# Refining a minibinder against a Streptomyces DUF6292 protein

The target is a DUF6292 family protein from Streptomyces, or possibly one domain of it. Its binding site consists mostly of loops, with hydrophobic and acidic patches that face the two helices of a 71-residue minibinder.

Target sequence: MIRQEWGTWPQALPHWPYVQALDQALTDRGIAPGIVRADRTSRAYCQVDRRQTLYKTLIWDVSRTGARGGVRLHWDEETGWAYAKLGSSPNDLLLTAPVTPLHRVFASPDDVAHVADGLVRHWRTPDGEYGAEWDRASEIRTACEAFRHYRVC

Starting binder: HKSKKETKKERLKELKKKLKEILESFLEALIEILQRFIKHGITKDDVKDQLRRVFKLYKRLFLQKLFKFLQ

Predicted structure:
């Protein structure tokens, strides 16, 4: 099997339906991010792990957050949701922390969008308790696991 | 003003700052998870799951900074 550069064809990735569901939830709230990436981690990642993982990254720049700084939401199939408040510090300072209010790796898209709304519109650190899992989580989790055979370092 | 020696000192200072921030964020995440367990916000199994994911996340963040510095 010939491996392709997955960043060029995001629709072929097994977690793409989750990306689409979240994109819809964010659009419905009027907080669409400026950048959406969905891929597997680069081979440089093999220095820190034995395999590449599937991820999704959403970025809002200062034009979307009212000049407070950028916001990044990052999802990884193994670690779940994490966020960062981005700045223009010359030290390239990024605060990355788990979104602990979202209890599931496949947290409900509506709950993720709610957290994103607080971060983007209000610069609010994620809070609350959100235990709901996305209704297609079981199907997509299985597809992601099956896909791992093409991601071994 | 920007000598080779000064550049290496700046890189090490930046790494130290980033590692301290990662460690502080890690401790905050651990405390937050335990506080939710105490307040009955999440189950014991959920606590274990979140702890495993938090350790993996911060291990990756920590190693990424170290290996980038070594390049």
């Amino acid at each position: 099997m010939i491996r392709q550069e997955w960043g060029t064809w995001p629709q072929a990735l097994p977690h793409w339906p989750y990306v689409q569901a979240l994109d819809q939830a964010l659009t419905d709230r009027g907080i669409a991010p400026g950048i959406v990436r969905a891929d597997r981690t680069s081979r440089a990642y093999c220095q820190v792990d034995r395999r590449q993982t599937l991820y999704k990254t959403l970025i809002w720049d200062v034009s979307r957050t009212g000049a407070r700084g950028g916001v990044r939401l990052h999802w990884d199939e193994e670690t779940g949701w994490a966020y960062a408040k981005l700045g223009s510090s010359p030290n390239d300072l990024l605060l990355t922390a788990p979104v602990t209010p979202l209890h599931r790796v496949f947290a409900s898209p509506d709950d993720v969008a709610h957290v994103a709304d607080g971060l983007v519109r209000h610069w609010r650190t994620p809070d609350g308790e959100y235990g709901a899992e996305w209704d297609r989580a079981s199907e997509i989790r299985t597809a992601c696991e099956a896909f791992r055979h093409y991601r071994v370092c | 003003h920007k000598s080779k020696k000064e550049t290496k000192k700046e890189r090490l200072k930046e790494l130290k700052k980033k590692l301290k921030e990662i460690l502080e964020s890690f401790l905050e995440a651990l405390i937050e998870i335990l506080q939710r367990f105490i307040k009955h916000g999440i189950t014991k199994d959920d606590v274990k799951d979140q702890l495993r994911r938090v350790f993996k996340l911060y291990k990756r963040l920590f190693l990424q900074k170290l290996f980038k510095f070594l390049q």

All structures and binding outcomes here are computed rather than measured, and may be mistaken. Each round modifies the working design, the best so far.

## Round 1

Against the starting design, the Arg36→Pro, Tyr58→Phe and Leu63→Met variant loses heavily on predicted affinity. It yields no reliable pose. Binder Arg36 normally hydrogen-bonds to target Thr100 and Gly128 and pairs with Glu129. Proline cannot do this and may distort the helix, though the other substitutions could contribute.

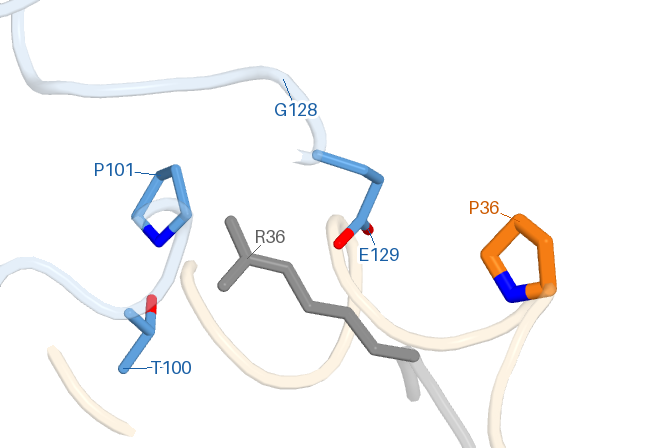
Arg36→Pro overlaid on the earlier pose, with the old side chain gray, the new one orange, and target Thr100, Pro101, Gly128 and Glu129 blue. Dashes in these pictures mark polar contacts in a single prediction; only those that persist from model to model count as bonds in the text.

## Round 2

Arg53→Trp, Tyr58→Phe and Phe67→Trp are predicted to make the binder much looser than the working design. The pose is again uncertain. Phenylalanine lacks the hydroxyl that binder Tyr58 offers the target's Thr96 backbone, and two tryptophans may be hard to accommodate.

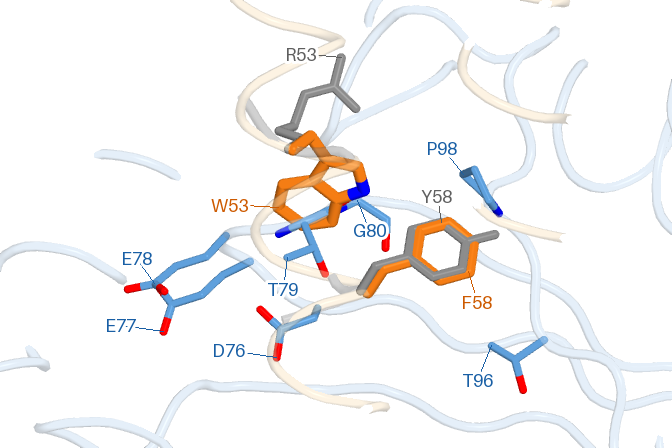
Arg53→Trp and Tyr58→Phe overlaid on the earlier pose, near target Thr79, Thr96 and Pro98.

## Round 3

For Phe37→Ala, we'd expect binding on par with the working design's, so it is not kept. Neither side chain steadily touches the target. Nearby changes may offset each other: binder His40 gains target Glu129, while binder Arg36 releases target Thr100.

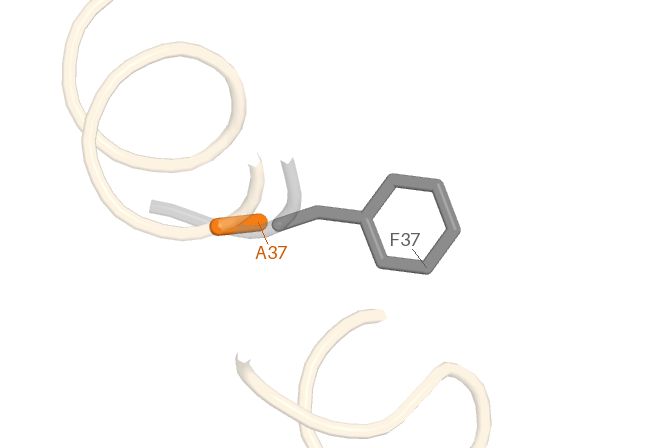
Phe37→Ala, with no target residue close enough to draw.

## Round 4

Against the working design, the Lys17→Ser, Ala29→Val and Arg53→Trp variant loses on predicted affinity. Binder position 17 makes no steady contact, and 29 still rests on target Pro98. Tryptophan spreads across target Thr79, His103, Arg104 and Val105 but lacks arginine's hydrogen bond to the His103 backbone. Broader packing may not repay that loss.

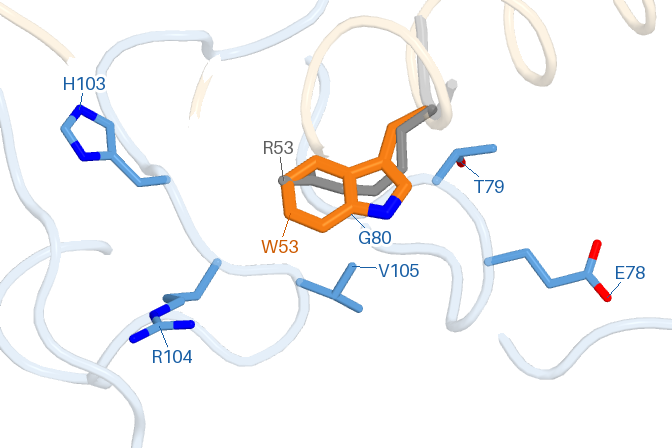
Arg53→Trp beside target Thr79, His103, Arg104 and Val105.

## Round 5

Lys17→Gln, Glu21→Ile and Gln71→His leave predicted binding neither tighter nor looser, and the working design stands. The isoleucine lies against target Leu93, Leu94 and Leu95, while the other two remain peripheral. That hydrophobic match brings no net benefit in this combination.

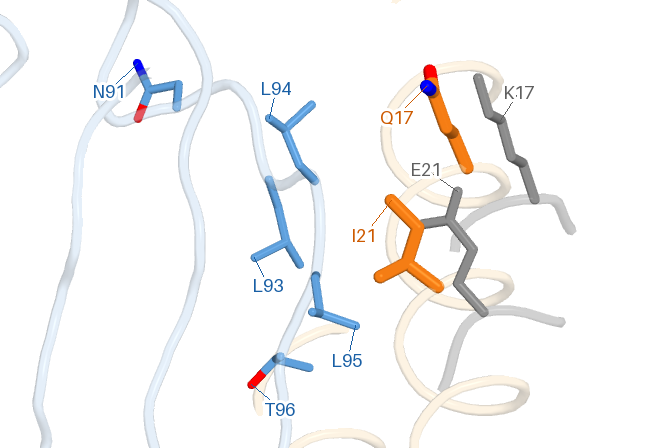
Glu21→Ile and Lys17→Gln near target Asn91, Leu93, Leu94 and Leu95.

## Round 6

With Arg53→Gln, Lys59→Arg and Arg60→Gln, we'd expect much weaker binding than the working design's. No dependable pose emerges. Binder Arg60 originally forms salt bridges with target Asp49, Asp76 and Glu78, which neutral glutamine cannot replace. The shorter side chain at binder position 53 may also miss the target's His103 backbone.

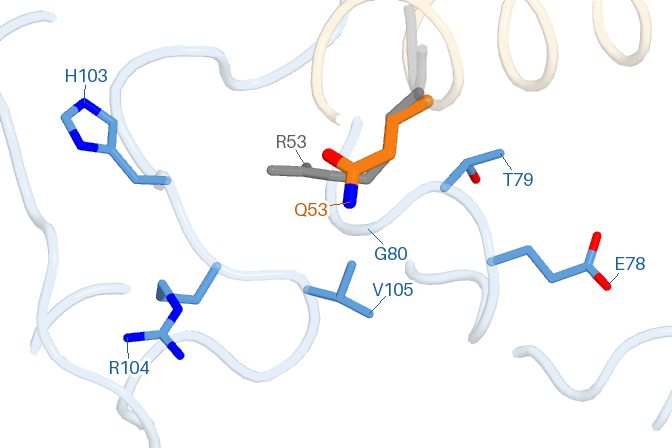
Arg53→Gln near target Thr79, His103 and Val105.

## Round 7

Against the working design, Glu32→Asp wins on predicted affinity and is carried forward. Both acids touch and hydrogen-bond to target Thr100, so the contacts do not explain the gain. Perhaps aspartate, one carbon shorter, gives up less flexibility in making the same bond.

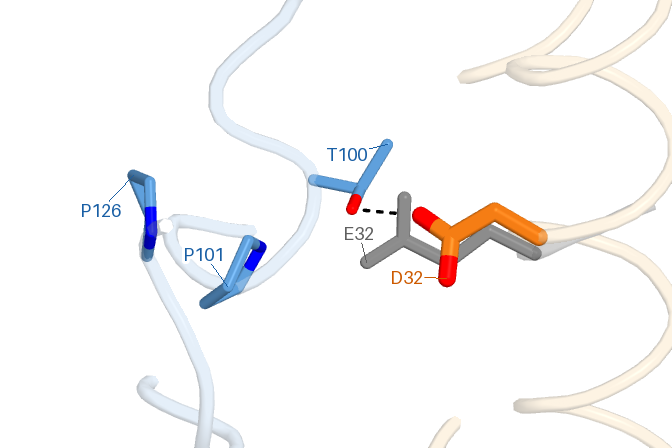
Glu32→Asp beside target Thr100, Pro101 and Pro126.

## Round 8

Ser25→Met, Asp32→Tyr and Tyr58→Phe are predicted to make the binder much looser than the new working design. Methionine adds contact with target Thr96, but binder Tyr32 trades the hydrogen bond to target Thr100 for packing against Pro101. Binder Phe58 only grazes target Pro98. Either loss could matter.

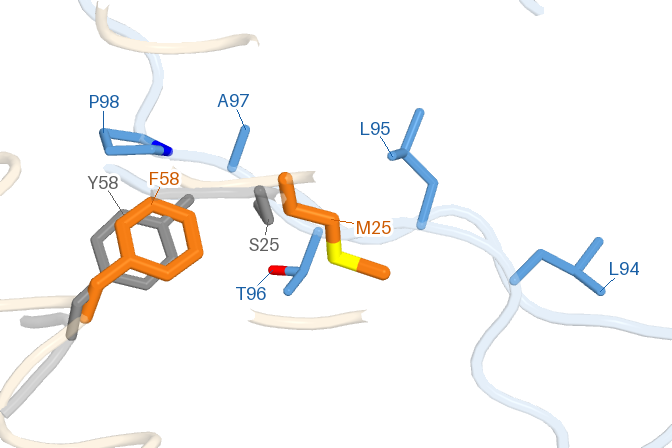
Ser25→Met and Tyr58→Phe along target Leu94 through Pro98.

## Round 9

For Arg36→Ile, we'd expect far weaker binding than the working design's. Isoleucine still touches target Thr100 and Glu129, but the hydrogen bonds to Thr100 and the Gly128 backbone disappear, along with the Glu129 salt bridge. Binder Asp32 also loses its hydrogen bond. This lone substitution suggests that packing cannot replace arginine's polar network.

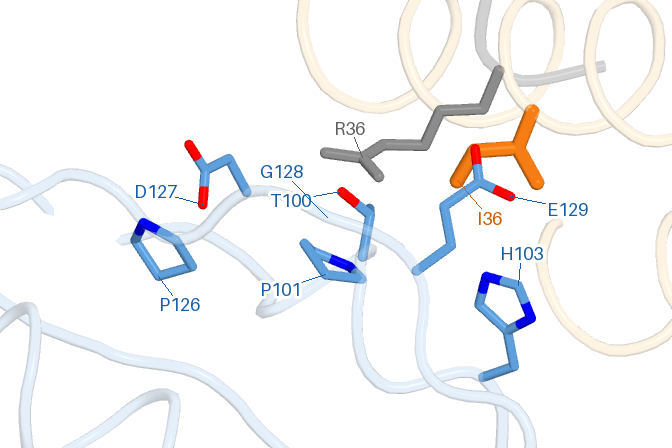
Arg36→Ile facing target Thr100, Gly128 and Glu129.

## Round 10

Against the working design, the Ile22→Val, Asp32→Ile and Leu63→Met variant loses badly on modelled affinity. Binder Met63 retains target Val48, and position 22 gives up only a marginal contact. Isoleucine cannot preserve aspartate's hydrogen bond to target Thr100, making position 32 a plausible, though unisolated, cause.

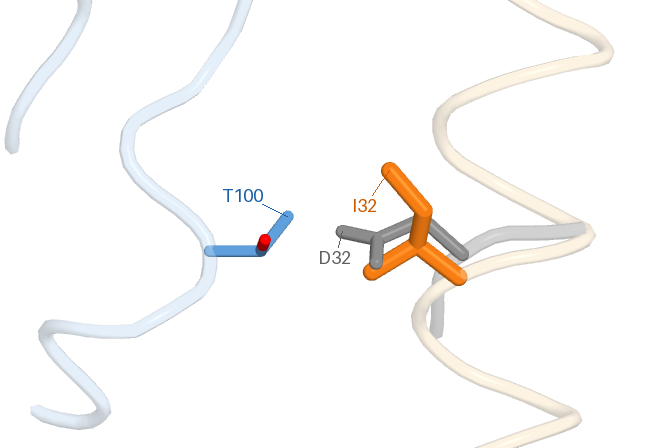
Asp32→Ile beside target Thr100.

## Round 11

Arg53→Val alone is predicted to make the binder much looser than the working design. Valine keeps target Thr79 but loses Glu78, Val105 and the hydrogen bond to the His103 backbone. Together with the tryptophan variants, this suggests that the position needs both reach and a well-placed hydrogen-bond donor.

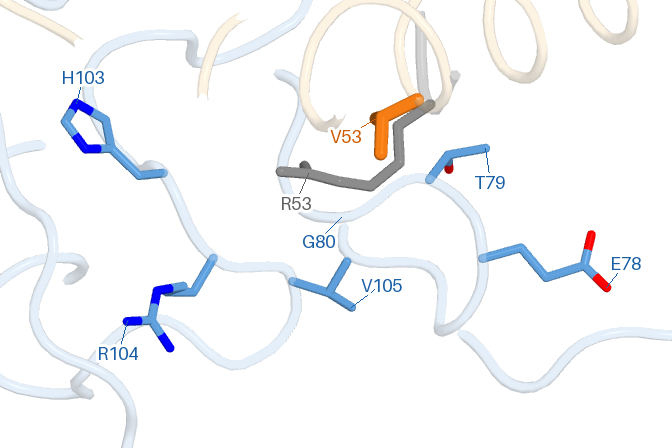
Arg53→Val near target Glu78, Thr79, His103 and Val105.

## Round 12

With Glu21→Val, Asp49→Leu and Arg60→Tyr, we'd expect far weaker binding than the working design's. Valine meets target Leu93 and Leu94, while binder position 49 still just brushes target His103. Tyrosine contacts target Tyr45 and hydrogen-bonds to target Asp49, but arginine's salt bridges vanish. As in round 6, the acidic cluster seems to prefer a positive partner.

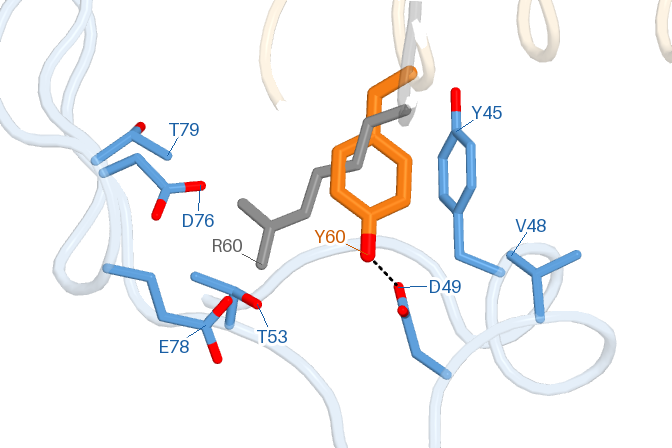
Arg60→Tyr among target Tyr45, Asp49, Asp76 and Glu78.

## Round 13

Against the working design, the Ser25→Val, Val54→Phe and Leu63→Val variant loses on predicted affinity. Binder position 25 shifts from target Leu95 to Ala97, and 63 keeps target Val48. Binder Phe54 scarcely meets target Pro98, and binder Leu57 loses that contact, suggesting that the large ring disturbs a close fit.

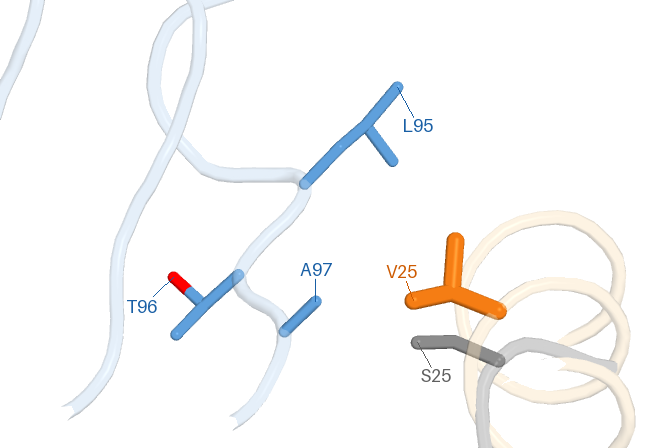
Ser25→Val beside target Leu95, Thr96 and Ala97.

## Round 14

Ile42→Arg, Leu61→Gln and Lys65→Gln are predicted to make the binder tighter than the working design, and all are carried forward. Arginine retains contact with target His103. Binder Gln61 hydrogen-bonds to the backbone of target Thr96, which leucine only skimmed, and binder Gln65 gains target Leu93. Binder Lys18 and Ile22 also reach that leucine, while binder Glu21 hydrogen-bonds to target Asn91. A fuller grip on this loop may explain the gain, but no substitution can be credited alone.

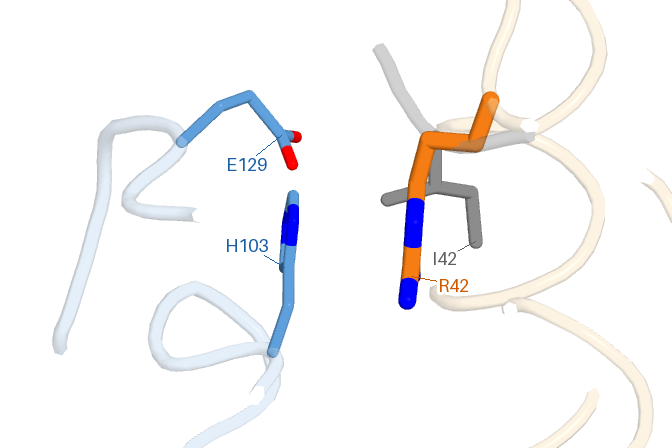
Ile42→Arg near target His103 and Glu129.

## Round 15

For Glu21→Ile, we'd expect weaker binding than the updated working design's. Isoleucine keeps target Leu93 but cannot hydrogen-bond to Asn91, and binder Lys18 and Ile22 lose their leucine contacts. This substitution was part of a tie in round 5, before the Asn91 bond existed, so its cost probably depends on context.

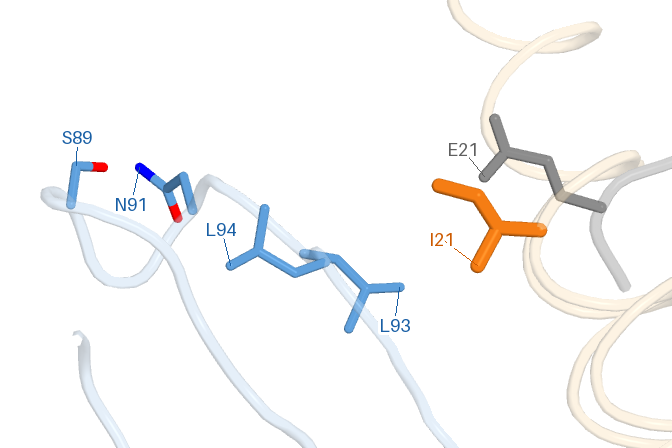
Glu21→Ile near target Ser89, Asn91, Leu93 and Leu94.

## Round 16

Against the working design, the Ala29→Phe, Ile33→Lys and Arg36→Asn variant loses on predicted affinity. Binder position 29 moves from target Pro98 to Thr100, which the lysine hardly reaches and binder Asp32 releases. Asparagine makes no steady contact, probably being too short to stand in for arginine.

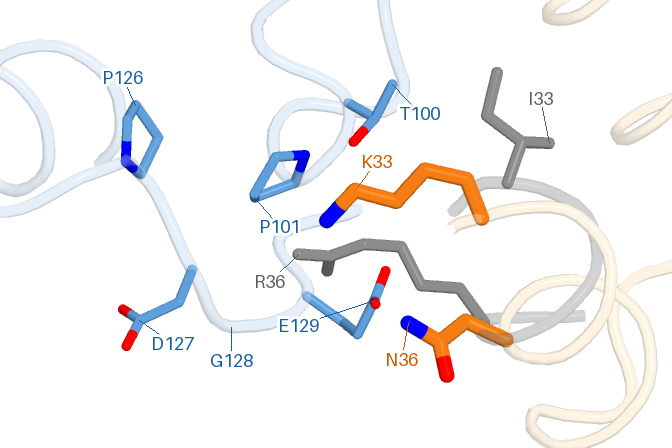
Arg36→Asn and Ile33→Lys near target Thr100, Gly128 and Glu129.

## What this target wants

The best design comes from round 14 and carries Glu32→Asp, Ile42→Arg, Leu61→Gln and Lys65→Gln. Its interface is confidently modelled, and its predicted binding is far better than the starting design's.

Final binder: HKSKKETKKERLKELKKKLKEILESFLEALIDILQRFIKHGRTKDDVKDQLRRVFKLYKRQFLQQLFKFLQ

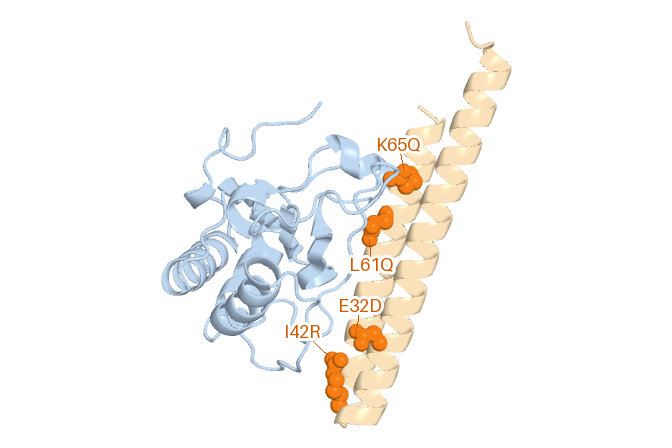
The final complex, with the target pale blue, the binder pale orange, and side chains that differ from the start as orange spheres.

The predictions favor long, positive side chains at three binder positions: Arg36 for target Thr100, Gly128 and Glu129, Arg53 for the target's His103 backbone, and Arg60 for target Asp49, Asp76 and Glu78. Single substitutions support the first two, while the third rests on combined changes.

They also favor polar partners along the target's loop: a short acid at binder position 32 for Thr100, glutamate at 21 for Asn91, and glutamine at 61 for Thr96, the last tested only alongside binder Arg42 and Gln65. Binder Ala29, Val54, Leu57 and Tyr58 supply the packing around target Pro98.

The predictions argue against neutralizing the three anchoring arginines or trading hydrogen bonds for hydrophobic contact. More tentatively, they discourage crowding target Pro98, placing proline within a binder helix, and removing the hydroxyl of binder Tyr58.